The target is the MPN domain of the UPF0758 protein Glov_0523 from Trichlorobacter lovleyi.

Target sequence: RFTSPAQVFDFFHHELRDNRKELFLTLLLDGKNRITRKVQVSEGSLNQSIVHPREVFAPAVRESAAAVIFIHNHPSGDPAPSREDHEITRRLNEAGEILGIKVLDHIIIGDGAYFSFVESGLL

Starting minibinder sequence: SRIERFARRFANNPGLQRYQEAHGIEGLERIFYEMLSVPEADDPEAHAEFTAIRRRILELAREIARRAQ

Modelled complex:
Amino acid sequence: RFTSPAQVFDFFHHELRDNRKELFLTLLLDGKNRITRKVQVSEGSLNQSIVHPREVFAPAVRESAAAVIFIHNHPSGDPAPSREDHEITRRLNEAGEILGIKVLDHIIIGDGAYFSFVESGLL
Amino acid sequence: SRIERFARRFANNPGLQRYQEAHGIEGLERIFYEMLSVPEADDPEAHAEFTAIRRRILELAREIARRAQ
Repeated sequence: RFTSPAQVFDFFHHELRDNRKELFLTLLLDGKNRITRKVQVSEGSLNQSIVHPREVFAPAVRESAAAVIFIHNHPSGDPAPSREDHEITRRLNEAGEILGIKVLDHIIIGDGAYFSFVESGLL
Repeated sequence: SRIERFARRFANNPGLQRYQEAHGIEGLERIFYEMLSVPEADDPEAHAEFTAIRRRILELAREIARRAQ
């Protein structure tokens, strides 16, 4: 079950660290805070991948998810969010508020480190 | 159905109500089209499902707004 950004980092770090491409994943959670599904939304750099609320939330709506967590990696190893990461996060959080699907966090995986929007006060 | 359960949760959601108050029913309809729309050519089944979801949410949102008057 989801308890912290560090838990998510520990679970996904090895899988995502070895990936040379930027992946954007959505974790779907039920009403008991259990991760029920991992959905890959995009592959490739964010400039080549389009992350739109409809593609992120379509699986969440179909699965009746209560909440979501976003994860993506920076192949550079630096987990600091780009300007586009901030904008995507803002758009997705707004969509989640309207849809009643809580965005619990957005976690960026680097090399041995992560950035959590919640821990940084940005969510 | 899960569509109906989801639509009821959406319609009672404070975030949706705030958006509707700020932008009206027309603004809510527009943003839902943007968020819950899948092109028919890409996925006809999902297109139909999301069309039904959007319609049901908007029906409930209008009903709640009417009762609040």

Nothing here is measured; all structures and all effects on binding are computational predictions.

The first variant carries Ser37→Tyr, in a binder loop where the serine only grazes target Arg54. The mutation is predicted to leave binding about the same. Tyrosine makes equally marginal contact with Arg54, and binder Phe32 loses its packing against target Ile98. The larger side chain apparently finds no additional surface to cover, and the starting sequence remains the working design.

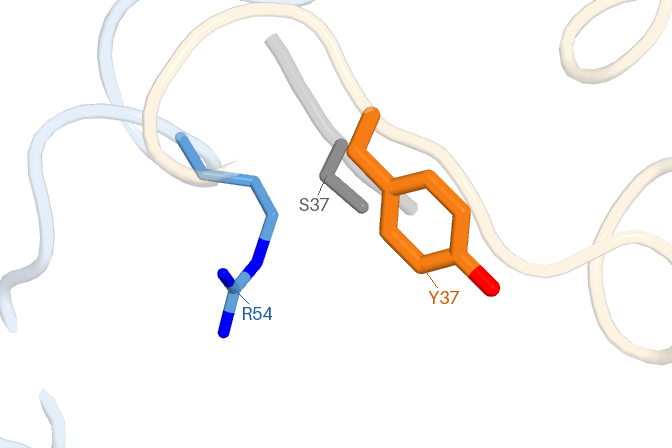
Ser37→Tyr beside target Arg54, with the old side chain in gray, the new one in orange and the target residue in blue. Throughout, dashed lines are the polar contacts of just the one model drawn; the text counts only contacts that most of the models share.

Phe50→Ala removes a ring in binder helix 4 that rests against target Ala58, Val61 and Arg62. This variant is predicted to bind worse, and it yields no reliable model of the complex. A methyl group is probably too small to cover this stretch of target helix, so the working design keeps the phenylalanine.

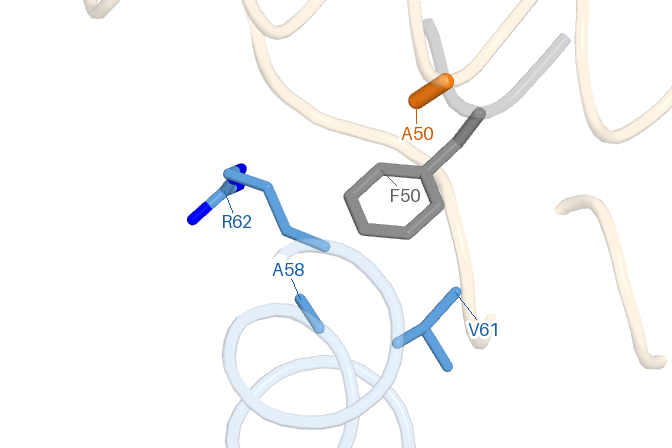
Phe50→Ala, shown with target Ala58, Val61 and Arg62.

In binder helix 1, Phe6→Glu replaces a ring that lies against target Val61 and Ser64. The change is expected to help. Glu6 forms a hydrogen bond with Ser64, which suggests that a polar partner suits this loop residue better than an aromatic one. Elsewhere, binder Arg2 gains a hydrogen bond to the backbone of target Val61, binder Phe32 packs against target Leu99, and the backbone of binder Glu34 hydrogen-bonds to target Arg54. The salt bridge from binder Glu49 to target Arg62 is lost. Glu6 enters the working design.

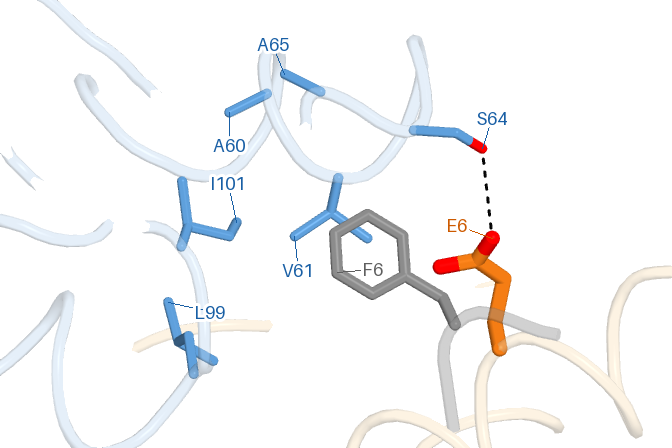
Phe6→Glu among target residues including Val61, Ser64 and Leu99.

The next variant makes Tyr19→Met in binder helix 2, where the tyrosine leans on target Ile98. It is predicted to impair binding severely and is set aside. The binder can no longer be placed with confidence, so the methionine's contacts are unknown. A broad, rigid ring may support Ile98 in a way that a slender, flexible chain cannot, even a hydrophobic one.

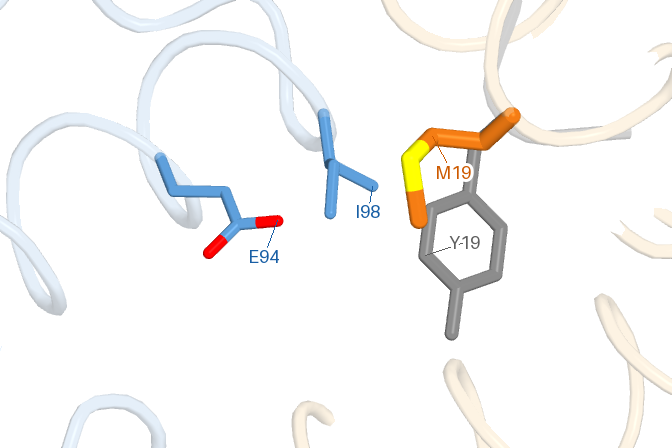
Tyr19→Met, with target Glu94 and Ile98.

Asn13→Tyr and Gly15→Phe are made together. Binder Asn13, in a loop, hydrogen-bonds to the backbone of target Glu97 and Ile98 and sits against target Gly100, while Gly15 in helix 2 only brushes Glu97 and Ile98. The pair is expected to hurt greatly, and no dependable binding arrangement emerges. Tyrosine is unlikely to reproduce the hydrogen bonds of a short amide, and a ring in place of glycine could crowd the same target segment. Either mutation or both could be responsible, and neither is kept.

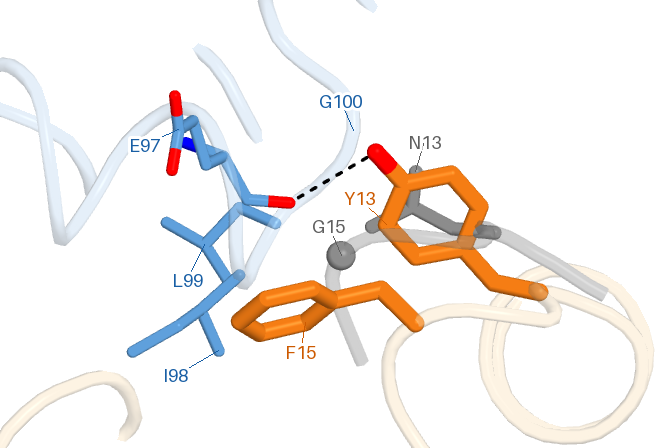
Asn13→Tyr and Gly15→Phe beside target Glu97, Ile98, Leu99 and Gly100.

Asp43→Phe alters a binder loop residue that forms a salt bridge with target Arg62 in the working design. The mutation is predicted to weaken binding. The resulting complex is too uncertain to interpret, but phenylalanine has no charge to pair with the arginine, and loss of that attraction is a plausible cause. Asp43 stays.

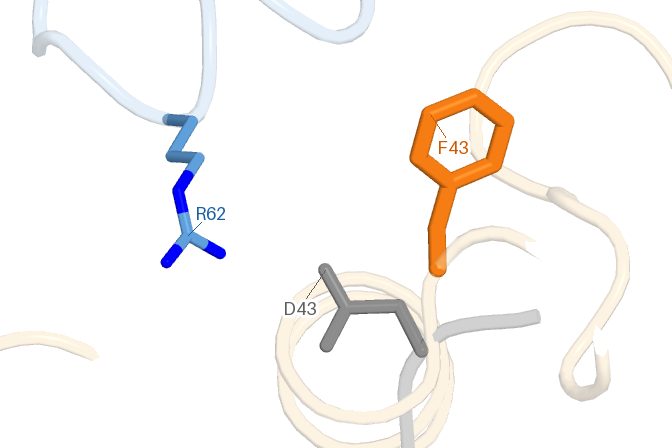
Asp43→Phe, shown with target Arg62.

Binder Ala61, in helix 4, has no persistent contact with the target, and the next variant carries Ala61→Glu. This is predicted to be very harmful, leaving the binder without a well-defined position on the target. Interface contacts do not explain the result. One possibility is that a larger, charged side chain disturbs the binder's own fold. The alanine is retained.

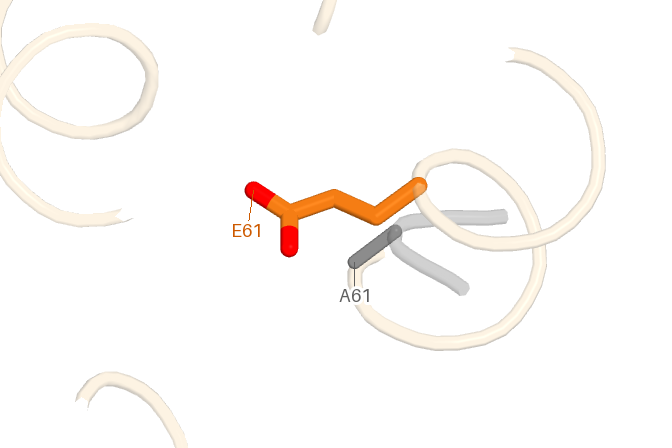
Ala61→Glu on the binder, with no target residue near enough to be drawn.

Asn13→Gln and Asp43→Thr together change the binder loop residues that, respectively, hydrogen-bond to the backbone of target Glu97 and Ile98 and pair with target Arg62. The variant is predicted to bind far worse and is dropped. It gives no trustworthy structure of the complex. Glutamine keeps the amide but holds it farther out, perhaps beyond the best distance for the backbone, and threonine cannot form a salt bridge. Their shares of the loss cannot be separated.

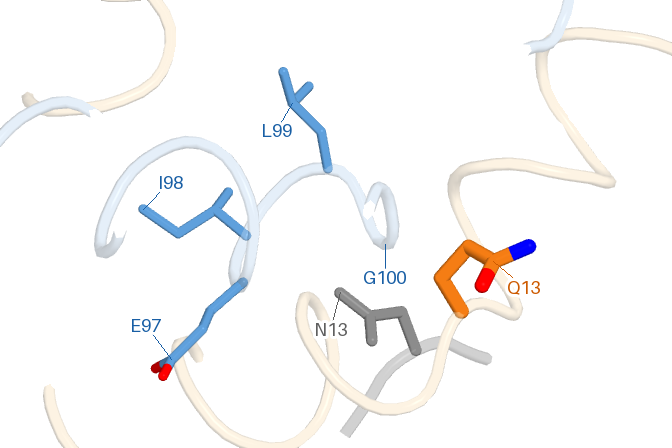
Asn13→Gln, with target Glu97, Ile98, Leu99 and Gly100.

Phe10→Ile exchanges a ring in binder helix 1, packed against target Val61 and Leu99, for a branched aliphatic side chain. It is predicted to strengthen binding greatly. Ile10 touches the same target residues, but the surrounding contacts shift. Binder Glu6 now packs against target Ser64, binder Arg9 hydrogen-bonds to the backbone of target Leu99, and binder Glu49 regains its salt bridge with target Arg62. Binder Phe32 and Met35 give up packing against target Ile98 and Pro53, respectively, and the backbone of binder Glu34 loses its hydrogen bond to target Arg54. The smaller side chain may let helix 1 seat more closely while still covering the nonpolar patch. Ile10 joins Glu6 in the working design.

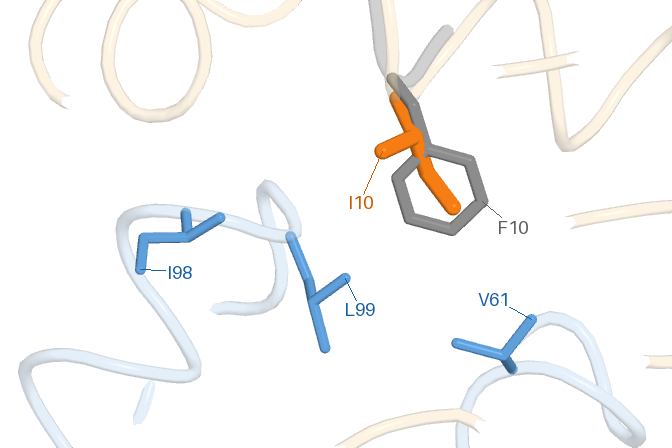
Phe10→Ile beside target Val61, Ile98 and Leu99.

In binder helix 4, Ile53→Leu reshapes a side chain that just reaches target Val61. The swap is predicted to be harmless, with no clear benefit. Leucine is similarly peripheral, and although binder Met35 recovers its contact with target Pro53, binder Glu6 and Ile10 lose their packing against target Ser64 and Val61, respectively. The position seems to accept either isomer, and Ile53 is left in place.

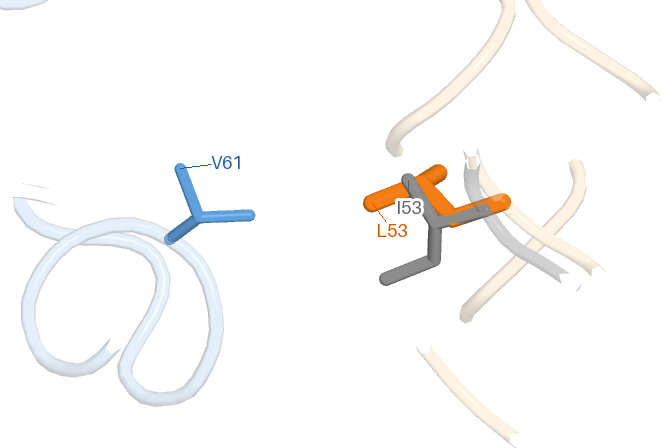
Ile53→Leu, shown with target Val61.

Leu36→Lys changes a binder loop residue that nestles against target Val61 and Leu99. A large weakening of binding is predicted. Lys36 lies against target Glu55 instead, and the binder takes up a different position. Binder Arg2 loses its backbone hydrogen bond to target Val61 and its packing against target Arg62, and hydrogen-bonds to target Ser64. Binder Arg9 releases the backbone of target Leu99, while new contacts link binder Leu16 to target Ile98 and binder Ile31 to target Arg54. The cost of burying a charge against valine and leucine probably drives the rearrangement. The working design keeps Leu36.

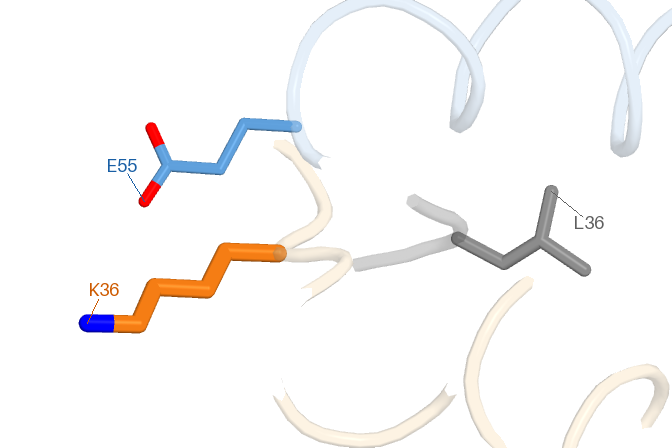
Leu36→Lys with target Glu55, the previous binder superimposed on the new pose.

The next variant combines Arg2→Glu with Phe50→Tyr. Binder Arg2, in helix 1, hydrogen-bonds to the backbone of target Val61 and Arg62 and packs against the latter, and binder Phe50 covers target Ala58, Val61 and Arg62. Together the mutations are predicted to impair binding sharply. Glu2 makes no lasting contact with the target. Tyr50 touches Ala58 and hydrogen-bonds to its backbone but no longer covers Val61 or Arg62. Binder Asp43 also loses its salt bridge, although binder Ile31 and Phe32 gain packing against target Ile98. Glutamate cannot donate hydrogen bonds to backbone carbonyls, and the added hydroxyl may displace the ring, so either could contribute. Neither is carried forward.

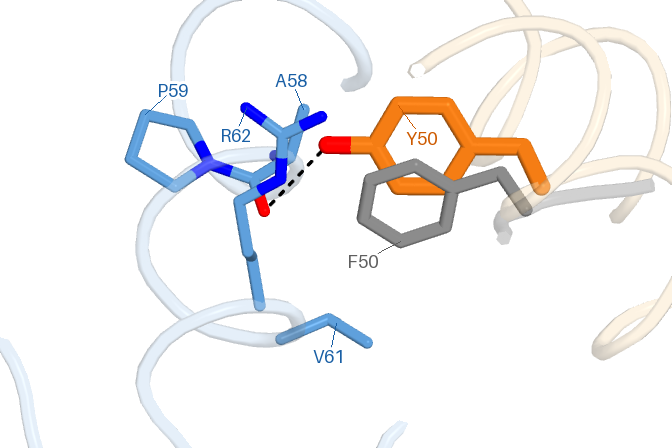
Phe50→Tyr among target Ala58, Pro59, Val61 and Arg62.

Arg9→Asp reverses the charge of a residue in binder helix 1 that hydrogen-bonds to the backbone of target Leu99 and Gly100. The mutation is expected to hurt and is not adopted. Asp9 does not engage the target steadily. Binder Glu6 shifts its packing from target Ser64 to Val61, and binder Phe32 settles against target Ile98. The likely reason for the loss is that aspartate has neither the reach nor the donor groups to meet carbonyls at the end of the target helix.

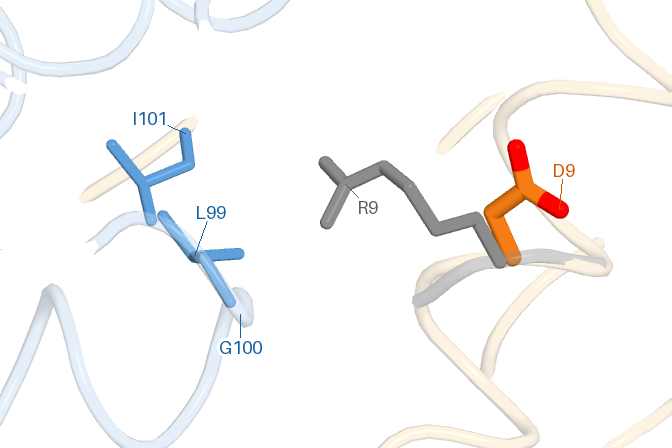
Arg9→Asp beside target Leu99, Gly100 and Ile101.

At the same position, Arg9→Leu puts a nonpolar side chain in place of the arginine that reaches the target backbone at Leu99 and Gly100. This variant is also predicted to bind worse. Leu9 finds no stable partner on the target, and binder Phe32 again packs against target Ile98. Since neutral and acidic replacements both fall short, the missing hydrogen bonds are a more likely explanation than charge repulsion alone. Arg9 remains.

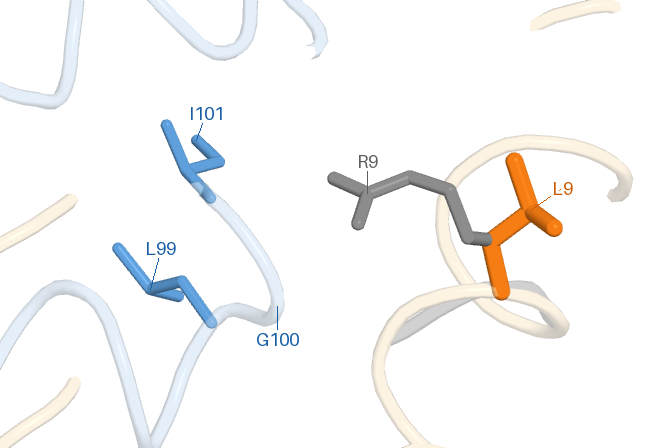
Arg9→Leu, shown with target Leu99, Gly100 and Ile101.

Phe32→Leu and Phe50→Met replace two binder rings at once. Phe32, in helix 3, only skims target Ile98 and Leu99 in the working design, whereas Phe50 lies across target Ala58, Val61 and Arg62. The combination is predicted to improve binding. Leu32 lightly touches Leu99, and Met50 keeps the packing against Ala58 and Arg62. Binder Leu16 gains a backbone-to-backbone hydrogen bond with target Ile98, binder Leu36 reaches target Phe57, and binder Ala46 meets target Arg62. Methionine, unlike alanine, is long enough to cover much of the original surface, and the slimmer side chains may allow a closer overall fit. Neither mutation can be credited alone, and both pass into the working design.

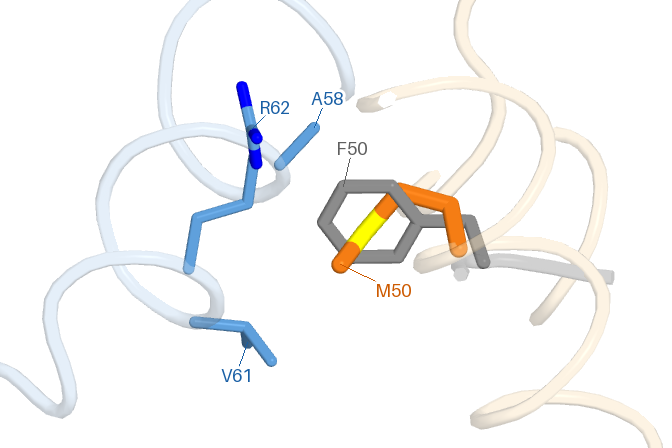
Phe50→Met, with target Ala58, Val61 and Arg62.

Ser37→Ala removes the hydroxyl from a binder loop residue that now lies at the fringe of target Arg54 and Ala58. No appreciable change in binding is predicted. Ala37 retains only a faint contact with Arg54, consistent with a position that contributes little whether its side chain is small or large. The working design keeps the serine.

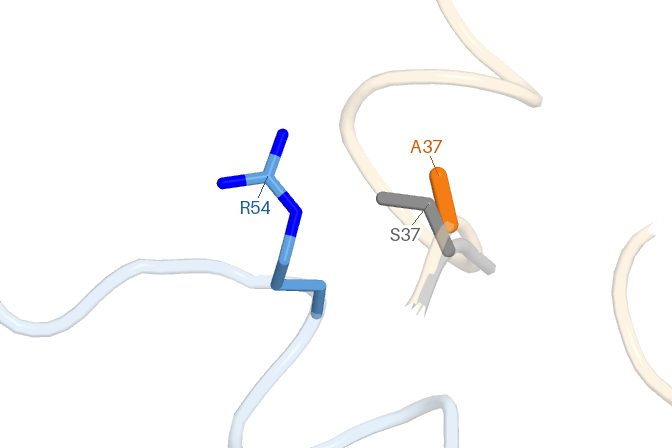
Ser37→Ala beside target Arg54.

The best design of the series carries Phe6→Glu, Phe10→Ile, Phe32→Leu and Phe50→Met, and it is predicted to bind far better than the starting design, with a confidently modelled interface.

Final sequence: SRIEREARRIANNPGLQRYQEAHGIEGLERILYEMLSVPEADDPEAHAEMTAIRRRILELAREIARRAQ

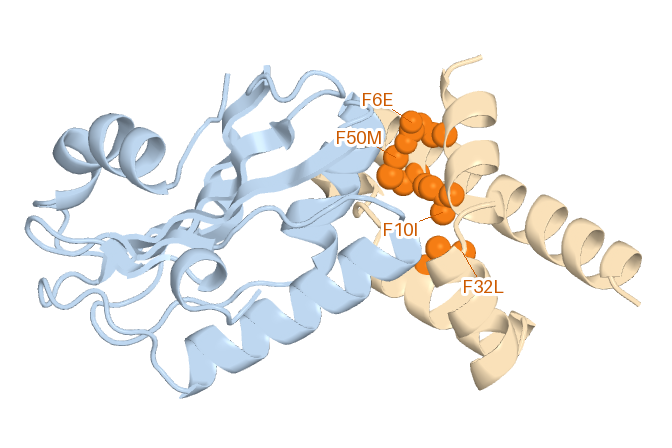
The whole final complex, with the target in pale blue, the binder in pale orange and the side chains that differ from the start as orange spheres.

The predictions favor a binder that covers the target's nonpolar surface around Val61, Ile98 and Leu99, largely with medium-sized hydrophobic side chains. On the binder, isoleucine is much preferred to phenylalanine at position 10, Met35 and Leu36 cover the same region, and position 19 does much better with tyrosine than with methionine against target Ile98. Binder position 50 needs a substantial nonpolar side chain against target Ala58 and Arg62, with Met50 alongside Leu32 the best combination tried.

Around this core, the predictions favor polar groups matched to their partners. Binder Arg2, Arg9 and Asn13 supply hydrogen bonds to the target backbone, binder Glu6 sits by target Ser64, and the acidic binder residues Asp43 and Glu49 pair with target Arg62, as binder Glu34 does with target Arg91. Binder positions 37 and 53 tolerate the replacements tried. The changes to avoid, by these predictions, are a charge like that of lysine at binder position 36, loss of the long hydrogen-bond donor at 9 or the acid at 43, truncation at 50, and glutamate at 61, even though that position has no steady contact with the target. Replacing binder Arg2 or Asn13 also looks risky, although each is changed only in combination with another mutation.